Q: The target is bacterial riboflavin synthase, with this sequence: MFTGIIEEIGIVQEFNFVNGFGIIRVGCVNVLEGTKIGDSIATNGVCLTVKEISTNSFKAEVMGETLAKSNLGRLKTGDKLNLERALKLSDRLGGHIVSGHIDGVGKIISIKEESNGTWFTISAPKEVLKYIIYKGSIAIDGISLTVAYVDDLVFKVSVIPHTLDNTILPGKKMDSNVNLECDLVGKYIEKLFTGNKSNEEVESSNITMEFLKNSGF
The binder is a minibinder, and the first parent sequence is: DDDDDDDDEDEEDLLRQLLKVLELIKKHYLEMAEKFIKRQRKSGGGDGDVSEEEIRKFLKNFKQYVKREVKRVLEFAKRRKERRRRRRQ

Here is the predicted structure of the unmutated complex.
């Protein structure tokens, strides 16, 4: 479980393919503090299990399905990575809850710098776009961001300078691939409004008709 | 507005469906929190490494997070209701 608040930019030191899976060594410093073998580190939003820890790196395995369904399959030595440690009980819940499981890969099709932020326009598969909610949250290469626009072909985010400075986004260019994870809320809203109703029963509720009316619904 | 009985019935059905979705979302988040706390107890090497105060503080912050997510769902549903009403007129 992660928050989409990037803690460190790591660097691919080694990336080797063995029997249909990848072995990655990531150069880093900050995310190693308090990290044990078996812990999870989000790497461009992909939950990876730490298999080895060295002074300034960790090793992880990347399963073949993850290689195929994320931008990790194209990594090479020297590439930069967004890193976030798995949430601990003492941590703040910044951003939104990010699982570290990618829903799909998007492509940057426009980058526009403005006085108070940089706009990214990202194309994505229809199966991902249906879960993206205007003013909702999305994780882009593990970065929690707010959706400023969405239609049937693209979505847009406006990224403030602090987030640019602390992530790999400034290094992205036209046609760059980005890992996308949709918010849990978007998946449940899609379920509600498409007629694909769940057979799960709701046994209790802290939310009532009175609460909904008081919220202006 | 208050004279449209058909809109009132449709609106009440939408609210009931919304309540079901919100309970499913809440249930999912609570299951996540339960699994997370269990993992933290294992990683801490026993009960002594994870205090009840830490669990209570986490649950307080997590409940606030879930409230924010519920509010976002309600705002989305409010906008969709307004679009539906306008299309009928």
């Amino acid at each position: 479980m992660f928050t989409g608040i990037i803690e460190e930019i790591g660097i691919v030191q080694e990336f080797n393919f063995v029997n249909g899976f990848g072995i990655i060594r990531v150069g880093c410093v900050n995310v190693l503090e308090g990290t044990k073998i078996g812990d999870s580190i989000a790497t461009n939003g992909v939950c990876l299990t730490v298999k080895e820890i060295s002074t300034n790196s960790f090793k992880a395995e990347v399963m073949g399905e993850t290689l195929a369904k994320s931008n990790l399959g194209r990594l090479k030595t020297g590439d930069k990575l967004n890193l976030e440690r798995a949430l601990k009980l003492s941590d703040r819940l910044g951003g939104h809850i990010v699982s570290g499981h990618i829903d799909g890969v998007g492509k940057i099709i426009s980058i526009k710098e403005e006085s108070n932020g940089t706009w990214f326009t990202i194309s994505a598969p229809k199966e991902v776009l249906k879960y993206i909610i205007y003013k909702g949250s999305i994780a882009i290469d593990g970065i929690s961001l707010t959706v400023a626009y969405v239609d049937d072909l693209v979505f847009k985010v406006s990224v403030i300078p602090h987030t640019l400075d602390n992530t790999i986004l400034p290094g992205k260019k036209m046609d760059s691939n980005v890992n996308l994870e949709c918010d849990l809320v978007g998946k449940y809203i899609e379920k509600l409004f498409t007629g694909n109703k769940s057979n799960e029963e709701v046994e209790s509720s802290n939310i009532t008709m009175e609460f909904l009316k008081n919220s202006g619904f | 507005d208050d004279d449209d009985d058909d809109d009132d019935e449709d609106e009440e059905d939408l609210l009931r469906q919304l309540l079901k979705v919100l309970e499913l979302i809440k249930k999912h988040y609570l299951e996540m929190a339960e699994k997370f706390i269990k993992r933290q107890r294992k990683s801490g090497g026993g009960d002594g490494d994870v205090s009840e105060e830490e669990i209570r503080k986490f649950l307080k912050n997590f409940k606030q997070y879930v409230k924010r997510e519920v509010k976002r769902v309600l705002e989305f549903a409010k906008r969709r209701k307004e679009r539906r009403r306008r299309r009928r007129q």
All structures and binding outcomes discussed here are computed by a structure prediction model; none has been measured in a laboratory. Is F58M harmful or helpful to the complex with the target?

A: Harmful, and by a large margin, according to the predictions. The parent sequence stays as it was. Phe58 sits in the binder's helix 2, where its ring packs on the target's Leu89. With Met58 the model no longer settles on a reliable placement for the binder, so there are no new contacts to interpret. One inference is that flexible methionine is a poor stand-in for a rigid aromatic ring against this greasy patch.

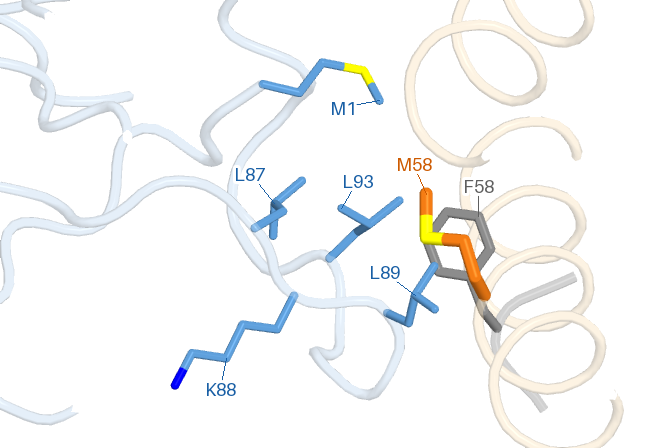
Close-up of F58M, with the old binder side chain in gray, the new one in orange, and target residues Met1, Leu87, Lys88, Leu89 and Leu93 in blue. These views use one predicted model apiece and draw its polar contacts as dashes; the description keeps to bonds found in a majority of the models.

Q: Might the F36Y variant be expected to bind the target more poorly?

A: Yes, poorer binding is expected, so the parent sequence is unchanged. Phe36, in the binder's helix 1, lies against the target's Met1, Leu87, Lys88 and Leu89. Tyr36 keeps all of that packing and adds hydrogen bonds to the backbone of Leu87, Lys88 and Leu89. Elsewhere, the binder's Arg68 gains one to the backbone of Leu93. The contact list alone would suggest an improvement, so it does not explain the result. Possibly the added hydroxyl pays a cost for leaving water that its new bonds do not repay.

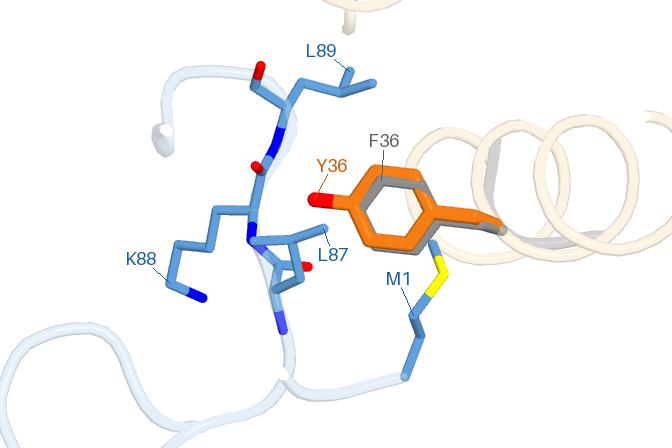
Close-up of F36Y, with target residues Met1, Leu87, Lys88 and Leu89.

Q: Does K57R do anything to binding at all?

A: Yes, it is predicted to strengthen it, and the K57R mutant becomes the parent sequence. The contacts offer no reason. Residue 57 is in helix 2 of the binder and has no lasting contact with the target as either lysine or arginine. The replacement also preserves the positive charge. Elsewhere, the binder's Tyr29 and Phe62 both lose their packing on the target's Ile97, which would not normally count as a gain. The cause stays open.

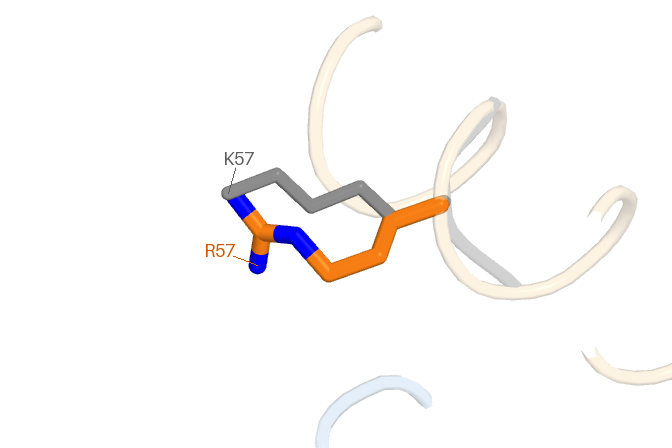
Close-up of K57R, where no target residue is close enough to be drawn.

Q: Would you be able to tell me whether R72K damages the interface between this binder and the target?

A: No, it likely benefits binding in the model's view, and Lys72 is carried into the parent sequence. Arg72, on helix 2, hydrogen-bonds to the target's Ser137 and forms a salt bridge with Asp183. Lys72 keeps both and also packs on Gly136. On helix 1, Gln17 and Val21 now reach the target's Phe193, and Leu24 reaches Leu192. A positive charge opposite Asp183 makes sense in either version, and the extra packing may account for the gain, though that is an inference.

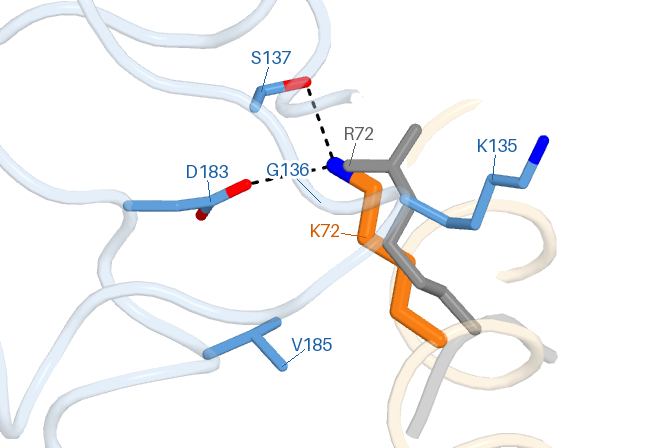
Close-up of R72K, with target residues Lys135, Gly136, Ser137, Asp183 and Val185.

Q: Is E69P harmful or helpful to the complex with the target?

A: Harmful, with a large predicted loss; the parent sequence stands. Glu69 lies on helix 2, packing on the target's Val185 but also close to Asp183, which carries the same negative charge. Pro69 removes that clash of charges and keeps Val185. The binder's Tyr65 even picks up contacts with Gly94 and Gly95, while Arg80 loses its hydrogen bond to the backbone of Phe193. The likeliest reason for the loss is that proline fits badly within a helix, which would disturb the neighbors that depend on helix 2.

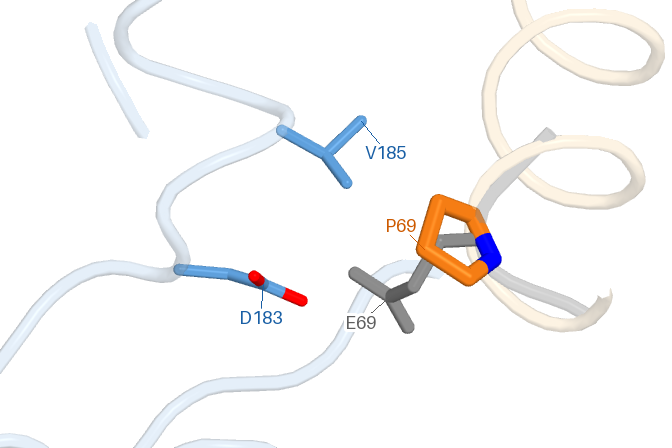
Close-up of E69P, with target residues Asp183 and Val185.

Q: Might the D47S variant be expected to bind the target more poorly?

A: No; predicted binding is about the same, and the parent sequence keeps Asp47. This residue is in the loop between the binder's helices and has no steady contact with the target, before or after the replacement. Swapping a charged side chain for a small polar one here probably matters little because the target is not within its reach.

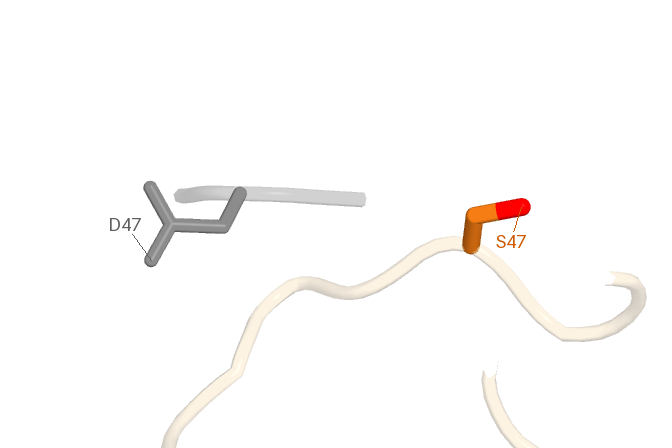
Close-up of D47S, the old binder laid onto the new pose, where no target residue is close enough to be drawn.

Q: Does L15I do anything to binding at all?

A: Not really; it is predicted to be neutral, and Leu15 remains in the parent sequence. Leu15 is on helix 1 and packs on the target's Met209, Leu212 and Phe217. Ile15 makes only marginal contact with Leu212, so a clear loss might have been expected. The contacts do not explain why binding holds. Since isoleucine is just as greasy as leucine, the site may simply tolerate the change of shape.

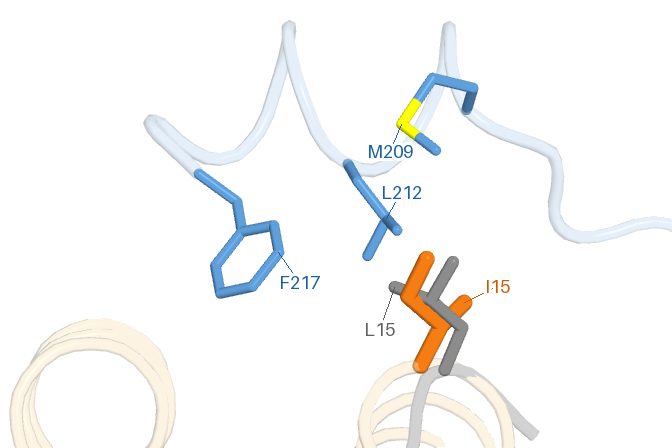
Close-up of L15I, with target residues Met209, Leu212 and Phe217.

Q: Would you be able to tell me whether K72R and V73F, made together, damage the interface between this binder and the target?

A: No, the pair likely benefits binding, by the model's estimate, and both replacements enter the parent sequence. Position 72 returns to arginine: the salt bridge with the target's Asp183 survives, while the hydrogen bond to Ser137 and the packing on Gly136 go. Next to it on helix 2, Val73 touches only Ile189, whereas Phe73 packs on Val185, Tyr188 and Ile189. On helix 1, Leu14, Gln17 and Leu18 gain Leu192, though Gln17 and Val21 lose Phe193 and Leu24 loses Leu192. The larger greasy surface of Phe73 is a plausible source of the gain, but the two replacements were not tested apart.

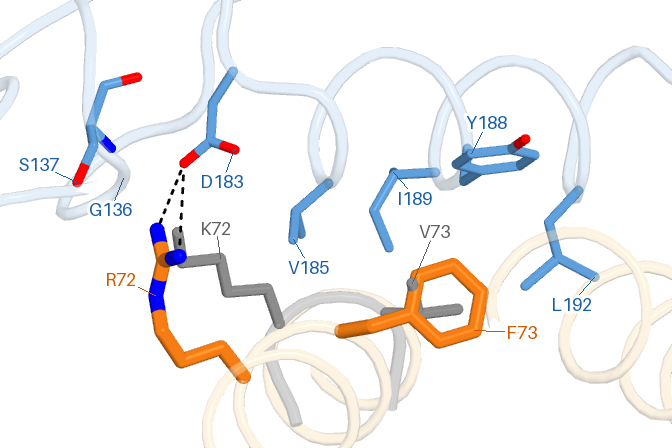
Close-up of K72R and V73F, with target residues Gly136, Ser137, Asp183, Val185, Tyr188, Ile189 and Leu192.

Q: Is F36H harmful or helpful to the complex with the target?

A: Harmful, the predictions say, and Phe36 stays in the parent sequence. This is the helix 1 position that packs on the target's Met1, Leu87, Lys88 and Leu89. His36 holds on to Met1 and Leu87 and adds a hydrogen bond to the backbone of Leu87, but it loses Lys88 and Leu89. Elsewhere, the binder's Ser43 gains a hydrogen bond to the target's Asp39 and Phe62 gains Met1, while Gln17, Leu24 and Met32 each give up packing. As with Tyr36, a more polar ring seems to suit this greasy site less well than phenylalanine.

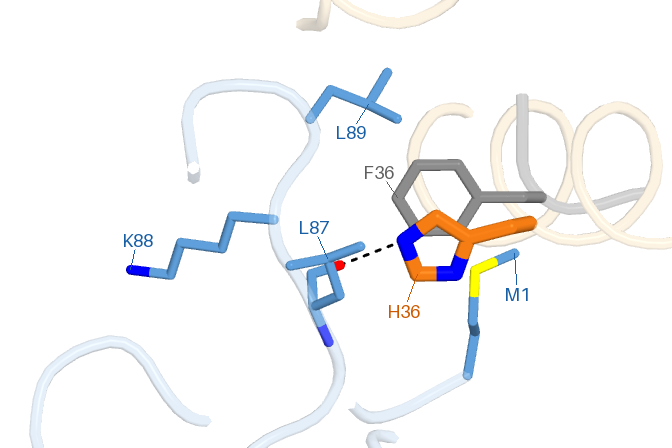
Close-up of F36H, with target residues Met1, Leu87, Lys88 and Leu89.

Q: Might the F76K variant be expected to bind the target more poorly?

A: Yes, much poorer binding is expected, and the parent sequence does not change. Phe76, on helix 2, is packed against the target's Ile133, Lys135, Gly136, Val185 and Ile189. With Lys76 the model loses its confident placement of the complex, so no replacement contacts can be described. A likely reason is that the new side chain brings a positive charge into a mostly greasy pocket that already has the target's Lys135 beside it.

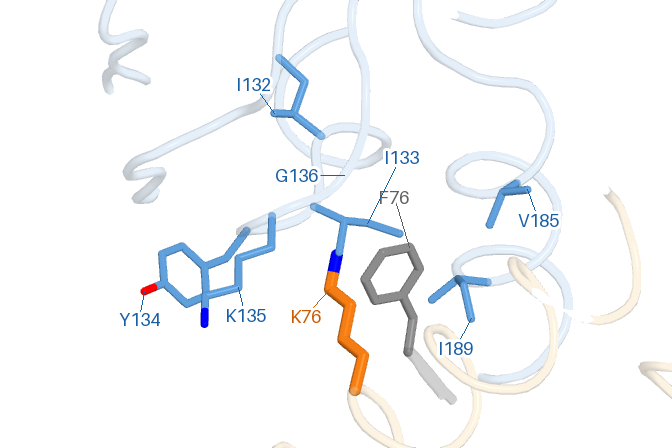
Close-up of F76K, the mutant laid onto the earlier design's pose, with target residues including Ile133, Lys135, Gly136, Val185 and Ile189.

Q: Does R16A do anything to binding at all?

A: Not really; it is neutral as far as the model can tell, and Arg16 stays in the parent sequence. Although it is on helix 1, Arg16 has no steady contact with the target, and neither does Ala16. Trimming a long charged side chain to a methyl group probably costs little where that side chain was not engaged.

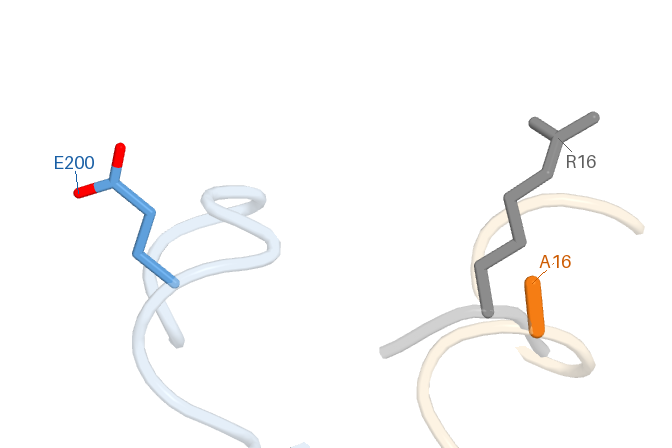
Close-up of R16A, with target residue Glu200.

Q: Would you be able to tell me whether L22F and Y29F, made together, damage the interface between this binder and the target?

A: Yes, binding likely suffers, and the predicted drop is large, so neither replacement is kept. Both positions are on helix 1. Leu22 has no steady contact with the target, while Tyr29 packs on Leu184. In the double mutant the model finds no dependable pose, which leaves nothing to compare at either site. Phe22 may be too bulky, or Tyr29 may need its hydroxyl, but the pair cannot show which replacement does the harm.

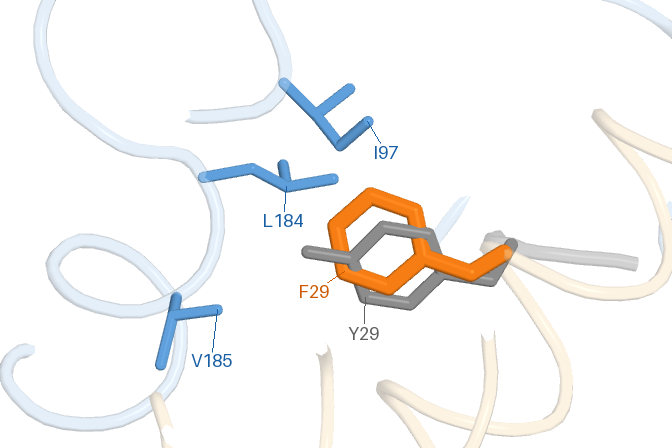
Close-up of Y29F, with target residues Ile97, Leu184 and Val185.

Q: Is the pair L14F and Q17R harmful or helpful to the complex with the target?

A: Helpful, on the model's reckoning, and the double mutant becomes the parent sequence. Both residues are on helix 1. Leu14 packs on the target's Leu192 and Phe193; Phe14 keeps both and extends to Phe217. Gln17 packs on Leu192; Arg17 still does, and adds a hydrogen bond to that residue's backbone. Elsewhere, the binder's Leu15 gains Lys213, Lys20 gains Val202, and Arg72 regains its hydrogen bond to Ser137. A larger aromatic ring among greasy residues and a longer polar side chain both look suitable, but the credit cannot be divided between them.

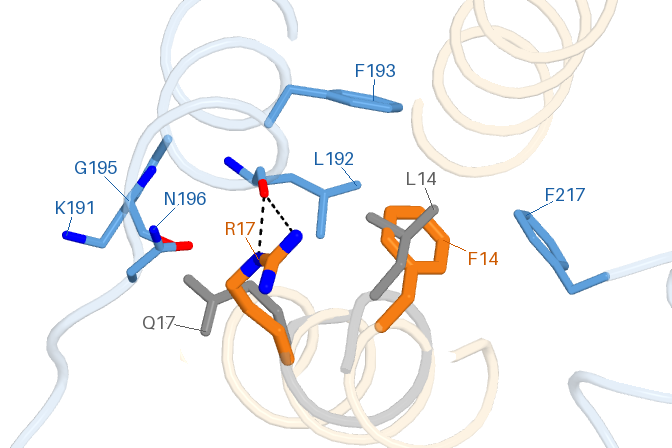
Close-up of L14F and Q17R, with target residues Lys191, Leu192, Phe193, Gly195, Asn196 and Phe217.

Q: Might the E34M variant be expected to bind the target more poorly?

A: No; binding should be similar, judging by the predictions, and Glu34 stays in the parent sequence. The residue is on helix 1 but has no steady contact with the target, either as glutamate or as methionine. Replacing a charge with a greasy side chain probably has little effect because there is no target surface here for it to cover.

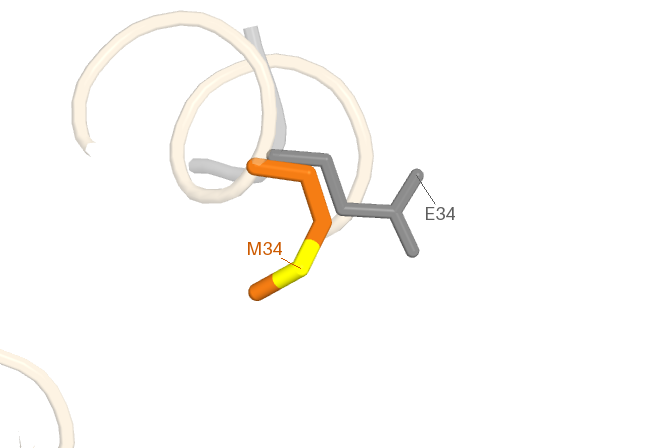
Close-up of E34M, where no target residue is close enough to be drawn.

Q: Does the pair F76A and R80F do anything to binding at all?

A: Yes, it is predicted to weaken it, and the parent sequence keeps Phe76 and Arg80. Both are on helix 2. Ala76 retains only Ile189 from the broad patch that Phe76 covers. Phe80 keeps Phe193 and gains Ile189, but gives up Arg80's salt bridge with the target's Glu190. Elsewhere, Leu24 gains Tyr188, while His28 loses Tyr188 and Phe73 loses Leu192. Alanine is probably too small to fill the space left by phenylalanine, though the lost salt bridge could matter as well, and the pair does not separate them.

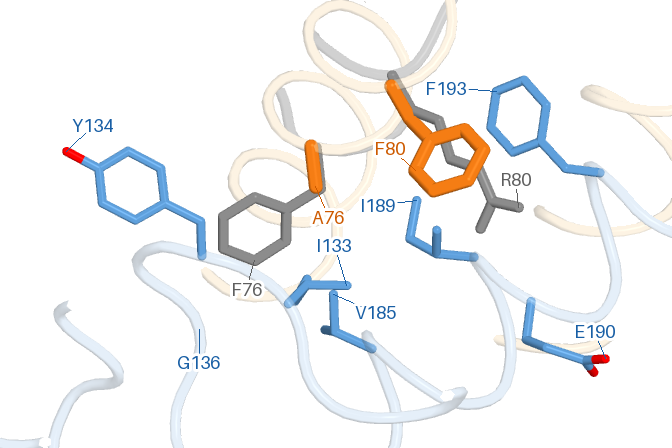
Close-up of F76A and R80F, with target residues Ile133, Tyr134, Gly136, Val185, Ile189, Glu190 and Phe193.

Q: Would you be able to tell me whether S43Q and L59R, made together, damage the interface between this binder and the target?

A: No, binding likely holds at about the same level, and the parent sequence is retained. Ser43, near the end of helix 1, has no steady contact; Gln43 hydrogen-bonds to the target's Asp39. Residue 59, on helix 2, has no lasting contact as leucine or arginine. Elsewhere, Phe62 trades Ile97 for Met1, and Lys20 loses Val202. The new hydrogen bond may be worth little on balance, as polar groups at a surface can already bond with water.

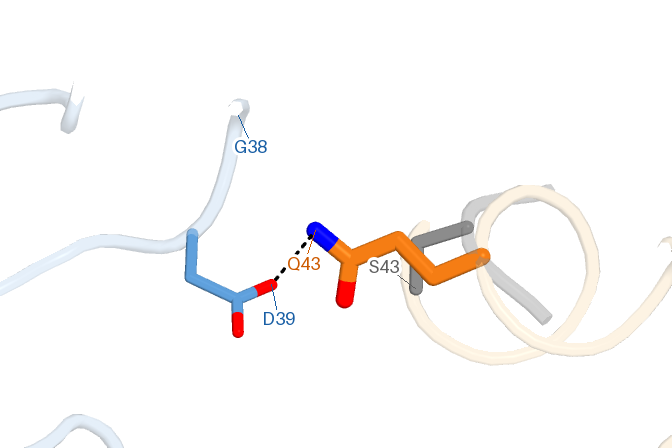
Close-up of S43Q, with target residues Gly38 and Asp39.

Q: Which design is the overall best, then?

A: It is the mutant that brought in L14F and Q17R, on top of the earlier K57R and V73F. Position 72 is arginine again, as at the start. The model predicts much stronger binding than for the starting design and is confident of the interface. The sequence is: DDDDDDDDEDEEDFLRRLLKVLELIKKHYLEMAEKFIKRQRKSGGGDGDVSEEEIRRFLKNFKQYVKREVKRFLEFAKRRKERRRRRRQ

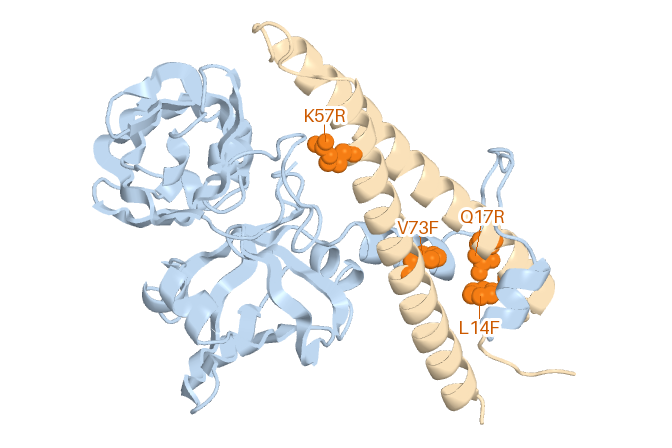
The whole final complex, with the target in pale blue, the binder in pale orange, and the side chains that differ from the start as orange spheres.

Q: What does this target want from a binder?

A: The predictions favor two helices presenting a largely greasy face with a few well-placed charges. At one end, Phe36 and Phe58 cover the target's Leu89, and Phe36 also covers Met1 and Leu87. Phenylalanine is favored at 36 over tyrosine or histidine, and at 58 over methionine. In the middle of helix 2, position 76 wants a large, uncharged aromatic: lysine fares very badly, and alanine does poorly, though it was only tried alongside R80F. Phe73 and Phe14 appear to add useful cover over Ile189 and Phe217 respectively, but each arrived with a partner, so their own worth is uncertain.

For charge, position 72 should stay positive to face Asp183. Both arginine and lysine serve, and the trials do not settle which is better. Arg17, bonding to the backbone of Leu192, and Arg80, paired with Glu190, look worth keeping, with the same caution about combined replacements.

The predictions advise against proline at 69 within helix 2, and against changing Leu22 and Tyr29 together. Positions 16, 34 and 47, which do not touch the target, tolerate replacement, and Leu15 accepts isoleucine. Distance from the target is no guarantee of neutrality, however: K57R is predicted to help without any contact that explains it.